Interviewer: A methionine on one helix of our target, inositol-phosphate phosphatase, lies against several side chains of a 64-residue minibinder.

The target is: MKTPVGRDEAETVGDEEPKEPGRHVSTANVRDDHELARDLATEAGERLLELRERRFAAGDDPKAIRDAADLGSHRFLADALARLRPSDHLLSEEATREERLDPRRLTADRVWIIDPLDGTREYGEPGRADWAVHVALWERTPDAPEGRLVAGAVALPAQGRTLSTVEPPKLPGPAERPRIAVSRTRPPEFVERLAEQVGAELVPIGSAGAKIAAVLTGEVDAYVHAGGQYEWDSAAPVAVALAAGAHASRIDGSALTYNQADPTLPDILVSLPELAPMLLAGIRDLHR

The starting binder is: MKKKERERKLRRFRRKFYRIARKFYKKHGNDFTSPENKEEAYAAFDKYLKKYKKFLKTGEFEDF

This is the structural model for those sequences.
Amino acid sequence: MKTPVGRDEAETVGDEEPKEPGRHVSTANVRDDHELARDLATEAGERLLELRERRFAAGDDPKAIRDAADLGSHRFLADALARLRPSDHLLSEEATREERLDPRRLTADRVWIIDPLDGTREYGEPGRADWAVHVALWERTPDAPEGRLVAGAVALPAQGRTLSTVEPPKLPGPAERPRIAVSRTRPPEFVERLAEQVGAELVPIGSAGAKIAAVLTGEVDAYVHAGGQYEWDSAAPVAVALAAGAHASRIDGSALTYNQADPTLPDILVSLPELAPMLLAGIRDLHR
Amino acid sequence: MKKKERERKLRRFRRKFYRIARKFYKKHGNDFTSPENKEEAYAAFDKYLKKYKKFLKTGEFEDF
Repeated sequence: MKTPVGRDEAETVGDEEPKEPGRHVSTANVRDDHELARDLATEAGERLLELRERRFAAGDDPKAIRDAADLGSHRFLADALARLRPSDHLLSEEATREERLDPRRLTADRVWIIDPLDGTREYGEPGRADWAVHVALWERTPDAPEGRLVAGAVALPAQGRTLSTVEPPKLPGPAERPRIAVSRTRPPEFVERLAEQVGAELVPIGSAGAKIAAVLTGEVDAYVHAGGQYEWDSAAPVAVALAAGAHASRIDGSALTYNQADPTLPDILVSLPELAPMLLAGIRDLHR
Repeated sequence: MKKKERERKLRRFRRKFYRIARKFYKKHGNDFTSPENKEEAYAAFDKYLKKYKKFLKTGEFEDF
């Protein structure tokens, strides 16, 4: 495990050194948001992998394993972000109701949106690799008053990789037959009809992050979901997808919006960019 | 229609679907928000789907 080199001054609480006139302040002394997202997602993922391996070897109950993992990953990420970005706010799947409803988040300019463990069911199933850690930064600026995702990472520890906005994946070309990732347990009602219309194969994969990563790595060509989700299910993998040049939208083609009072975000299309217009058209045909 | 012939025709429909999608993307990129671009994509899909549904129902292949 590699620790970051030194503390930069922006991350040290209470360390207020006066700036010297005429000196250039190097951004290299401040760990940038892309690297922070990658590093935190990767370390949380390593901790989750070690916990899982230890607890399965001990014969622990899968529900207890999942509950410990959810809480432990959240605490690690929340504590690290509080130290490293004390002025930023947090939206986490594992936050308390009081923490989620904190109105200071809604007026903040910088909000970390995390899913400490995406694919909890798959995490609790021995041998599955389709679970993930999501770390994303949403930022509001004068140029983007509705905010946008500016950095993100999806760690897939059982696959030995983290996809991030530090070095976004290079998108593969589409397969000869379209492949559409869908939820293992809650696939969209219309998705079989969509697959028939476009001649696609449906591929069940756990975790929203693993499904979007599968698009970015060429395992599938698209991911379609509807009928319920939250911001933390998609923020990090969408940040990476957009940085890689993939398509990401609601299933009606409208923009995905983040840091809302109600964090529900119930549907999504992520796809290789070439396929998005025809997939969106097919989805609309099925909703007429 | 024979099973192998049907499979070849289905592969031709998939190739056409990809060609239509790539042509749209080269022209417009990721811009699907304008009503004009949305209507163009919908019209191209409708043309594809009408021919595909006819093939599924009747076995008739109509090139497009």

How do they meet?

Designer: Two binder helices and their connecting loop cover that methionine, M278, and its surroundings. Residues we mention above 64 are the target's; the rest are the binder's. All structures and binding outcomes here are computed, not measured. Each design modifies the incumbent, the best so far.

Interviewer: Take Y18K+I20L+Y25V+F32I. Y18 lies along P174 to P178 and L275, hydrogen-bonding to A175's backbone. I20 touches M278, Y25 touches P273 and E274, and F32 touches H247, P277 and L280. Does this variant bind less well?

Designer: Yes, far less well, by prediction. K18 only grazes the loop, L20 loses M278, and V25 keeps just E274, though I32 stays seated. Lost aromatic packing probably hurts, but no single substitution can be blamed.

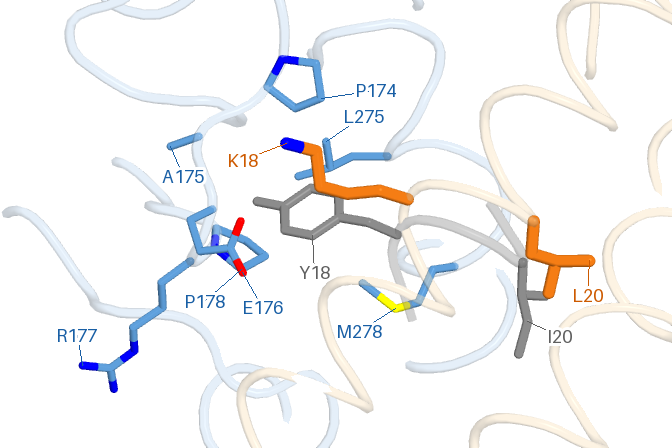
Y18K and I20L near target residues P174 to P178, L275 and M278, with old side chains gray, new ones orange and the target blue. Each close-up shows one of several predicted models, with close polar atoms joined by dashes; the text goes by what most predictions agree on, which may be fewer bonds.

Interviewer: R14, on the first helix, rests against G199 and the like-charged R177. Is R14N an improvement?

Designer: No, it's a large predicted step backward. N14 hardly reaches either, and F17, I20 and A21 lose contacts too. Arginine's long chain apparently offers packing worth more than any repulsion costs.

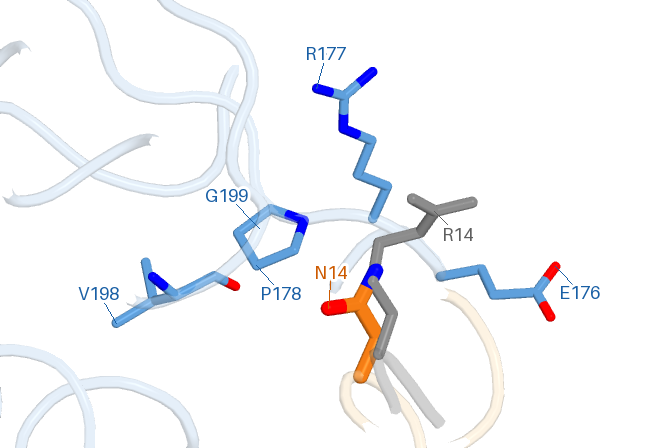
R14N with target residues E176, R177, P178, V198 and G199.

Interviewer: In R14H+F17I+R22K+K38W, that arginine changes alongside F17, which touches V198 and M278, R22, which touches E274, and K38, which has no steady partner. How does binding change?

Designer: It erodes sharply in the prediction. No reliable pose emerges, so contacts can't explain why.

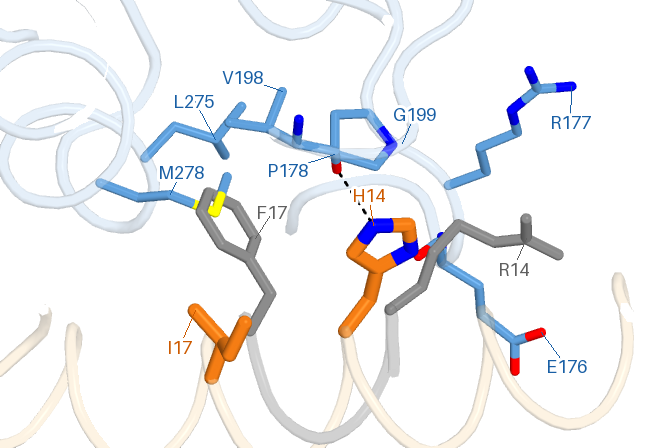
R14H and F17I with target residues including R177, V198 and M278.

Interviewer: Consider I20V+Y42F+F45A+Y48F. I20 meets M278. On the second helix, Y42 grazes A281, F45 spans Q197, M278, A281, G282 and D285, and Y48 bonds to Q197's backbone. What happens to affinity?

Designer: Predicted affinity holds steady, and the incumbent stays. The pose shifts: V20 loses contact, A45 meets P277, F48 takes up M278, and F42 lies on L280, A281 and R284. That repacking, with a new salt bridge from R11 to E176, may offset losing F45's ring.

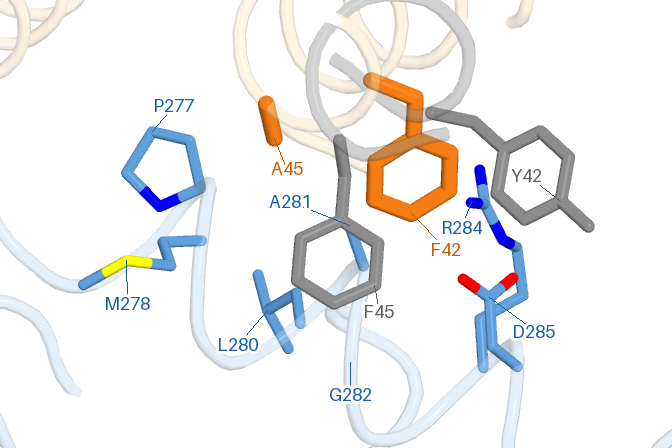
F45A and Y42F with target residues including P277, M278, A281 and R284.

Interviewer: I20Y alone replaces that isoleucine against M278. Better, worse or the same?

Designer: Far worse, as modelled. Y20 finds no steady partner, and R14, F17 and Y18 each lose a contact. V20 also lost M278 in a design that held level, so tyrosine's bulk may be the trouble.

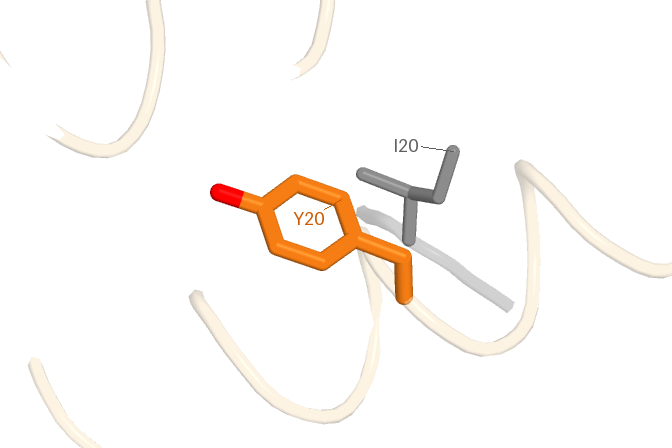
I20Y, with the old binder laid onto the new pose and no target residue near enough to draw.

Interviewer: Y42 only brushes A281. Does the Y42Q variant bind less well?

Designer: No, it's predicted to bind far better and becomes the incumbent. Q42 hydrogen-bonds to R284 and A281's backbone and lies against R288, while F24 and A44 gain M278 contacts. A flexible amide seems to suit this polar stretch of helix in the present pose.

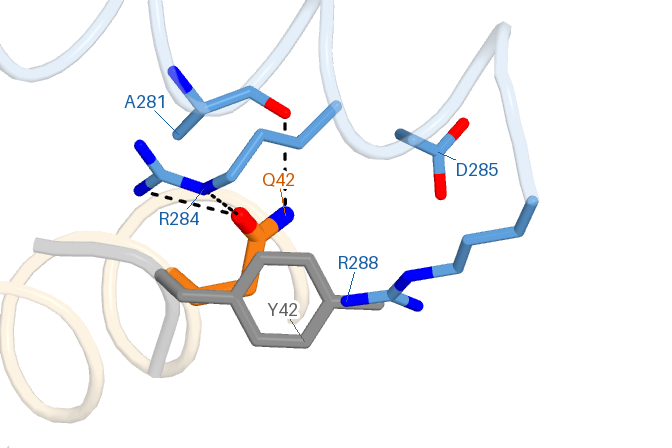
Y42Q with target residues A281, R284, D285 and R288.

Interviewer: K38 now leans on R284. Is K38Q an improvement?

Designer: No, the prediction is a step backward. Q38 adds a hydrogen bond to R284, which looks favorable, but F24 and A44 leave M278 as F45 returns to it. The local contacts don't explain the drop.

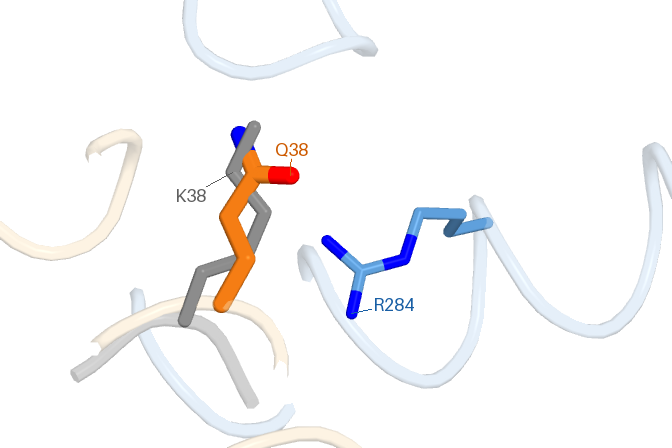
K38Q with target residue R284.

Interviewer: Then Y25L+K38R+A41L+Y52G. Y25 covers P273 and E274, K38 meets R284, A41 skims P277, M278, A281 and R284, and Y52 touches Q197. How does binding change?

Designer: Modelled binding erodes. L25 moves to P277, R38 makes a backbone hydrogen bond with R284, L41 meets P277 and A281, and G52 touches nothing steadily. Y18 also slips off A175 to R177. Thinner packing at the edges could be responsible, and glycine may loosen the helix.

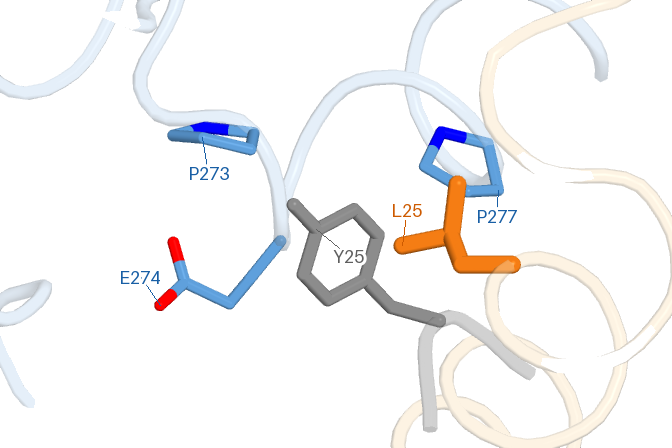
Y25L with target residues P273, E274 and P277.

Interviewer: R22 currently rests on P174. What does R22H do to affinity?

Designer: Nothing meaningful is predicted, so R22 stays. H22 hydrogen-bonds to E274, apparently trading one modest contact for another.

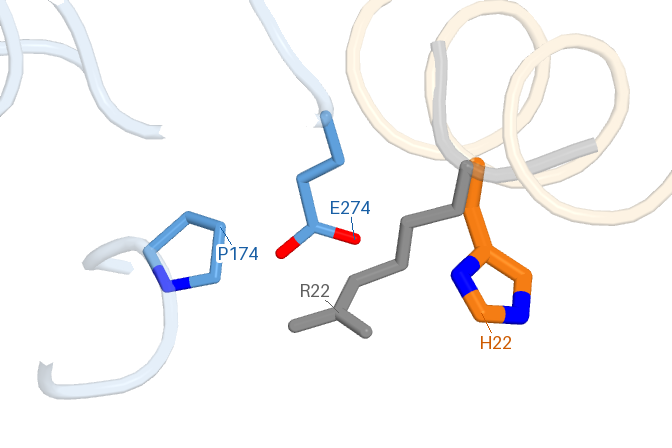
R22H with target residues P174 and E274.

Interviewer: What about Y18L+Y25F+Q42Y+Y48F? Y18 lines the P174 loop, Y25 covers P273 and E274, Q42 bonds to A281 and R284, and Y48 bonds to Q197. Better, worse or the same?

Designer: Far worse, computationally. L18 keeps only P174, F25 retains its partners, Y42 packs without hydrogen bonds, and F48 hardly reaches Q197. Losing hydrogen bonds at three positions together is a plausible cause.

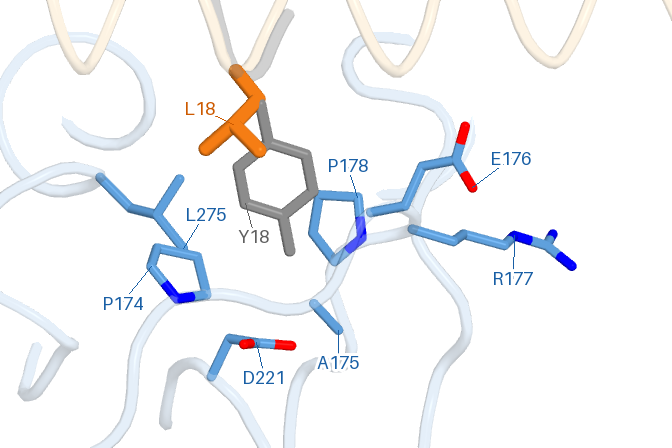
Y18L with target residues P174 to P178, D221 and L275.

Interviewer: In R14Q+F32M+A41L+D46R, R14 starts on R177 and G199, F32 on H247, A276, P277 and L280, and A41 loosely near P277. D46 pairs with R288 but sits near the like-charged D285. Does this variant bind less well?

Designer: Yes, much less well, the prediction says. The binder lands elsewhere, with Q14 bonding to R97, M32 on R140, L41 on T107 and R46 unpartnered. Together the substitutions seem to spoil the fit to the original site.

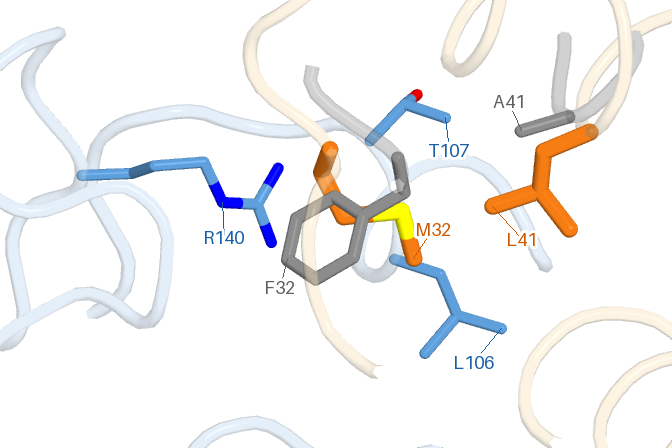
F32M and A41L with target residues L106, T107 and R140, the old binder laid onto the new pose.

Interviewer: Take Y18L+A21S+K38Q+D46L. Y18 lines the P174 loop, A21 sits on L275 and M278, K38 meets R284, and D46 lies between D285 and R288. Is it an improvement?

Designer: Yes, a predicted improvement, and all four carry forward. S21 keeps alanine's packing and hydrogen-bonds to the backbone of E274, L275 and M278. L18 touches P174 and L275, Q38 bonds to D252's backbone, L46 grazes D285, and R14 gains a salt bridge with E176. A small hydroxyl plausibly suits that close approach to the backbone, but no substitution is isolated. K38Q lost ground alone earlier, so context may matter.

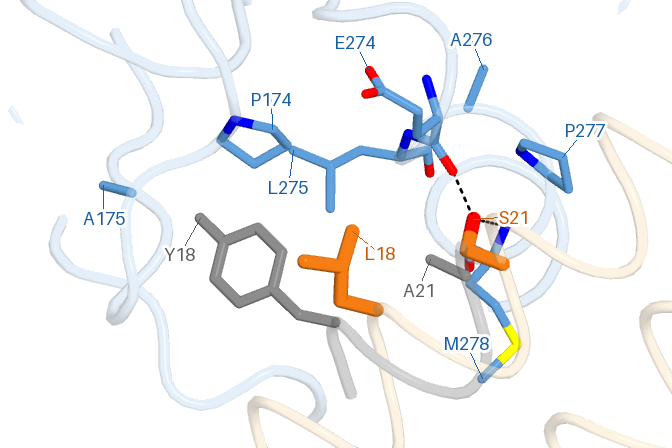
Y18L and A21S with target residues including P174, E274, L275 and M278.

Interviewer: In this incumbent, Q42 touches and hydrogen-bonds to R284 only. How does Q42Y change binding?

Designer: It leaves predicted binding as is, and Q42 stays. Y42 lies on A281, R284 and D285 and bonds to D285 and R288, which the earlier tyrosines didn't do. Glutamine's advantage seems to depend on its surroundings.

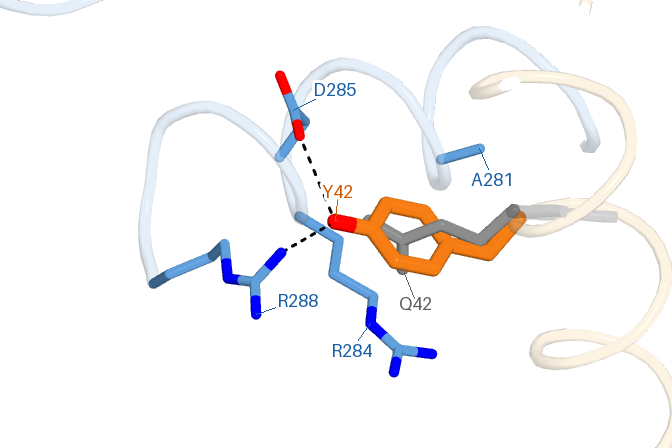
Q42Y with target residues A281, R284, D285 and R288.

Interviewer: L49 rests on Q197. What does L49F do to affinity?

Designer: Computed affinity holds steady, so L49 remains. F49 meets the same residue, and the larger ring apparently finds nothing more to grip.

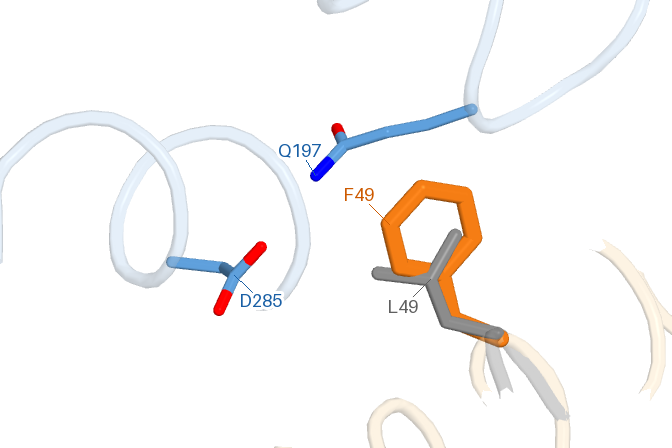
L49F with target residues Q197 and D285.

Interviewer: Consider R14A+L18W+I20A+F45Q. R14 pairs with E176 and touches R177, P178 and G199. L18 meets P174 and L275, I20 meets M278, and F45 spans Q197 to D285. Better, worse or the same?

Designer: Far worse, by prediction, and in a different pose. W18 makes extensive loop contacts, but A14 meets only V198, A20 loses M278, and Q45 moves to P273 and P277. Tryptophan probably can't repay the salt bridge and packing given up.

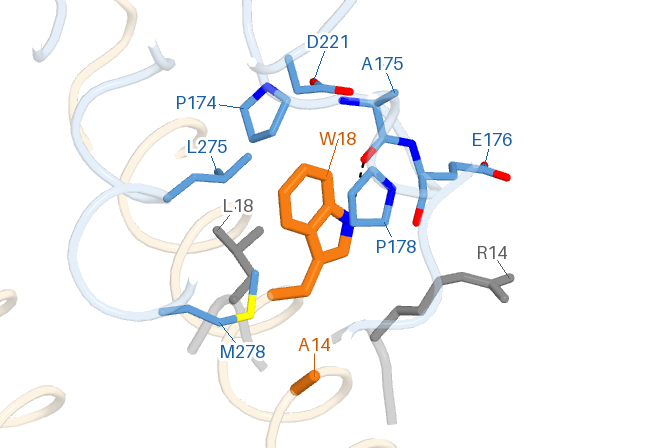
L18W and R14A with target residues including P174, E176, L275 and M278.

Interviewer: Which design is best overall?

Designer: The one with Y18L+A21S+K38Q+Y42Q+D46L, predicted to bind far better than the start, with a confidently modelled interface.

Its sequence is: MKKKERERKLRRFRRKFLRISRKFYKKHGNDFTSPENQEEAQAAFLKYLKKYKKFLKTGEFEDF

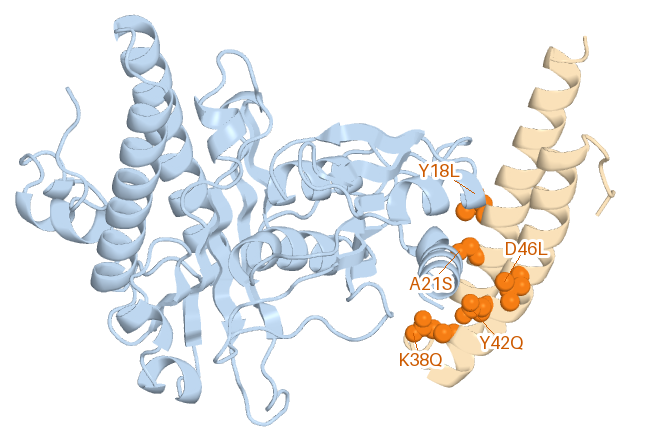
The final complex, target pale blue and binder pale orange, with side chains that differ from the start as orange spheres.

Interviewer: So what does this target want from a binder?

Designer: The predictions favor hydrophobic cover for L275, P277, M278 and L280, supplied by F17, L18, I20, F24, F32 and F45, with Y25 over P273 and E274. At position 21, a small side chain fits, and serine can bond to the target's backbone. They favor a long arginine at 14 reaching the E176 loop, and a hydrogen-bonding side chain at 42 facing R284: glutamine or, in the final setting, tyrosine. Y48, L49 and Y52 line Q197, and positions 22 and 49 each tolerate the one alternative tried.

They argue against shortening R14, since every design replacing it fares far worse, and against a bulky tyrosine at 20. Stripping several aromatic contacts or hydrogen bonds at once is risky, and an added hydrogen bond, as at 38, is no gain in itself if the packing around M278 changes with it.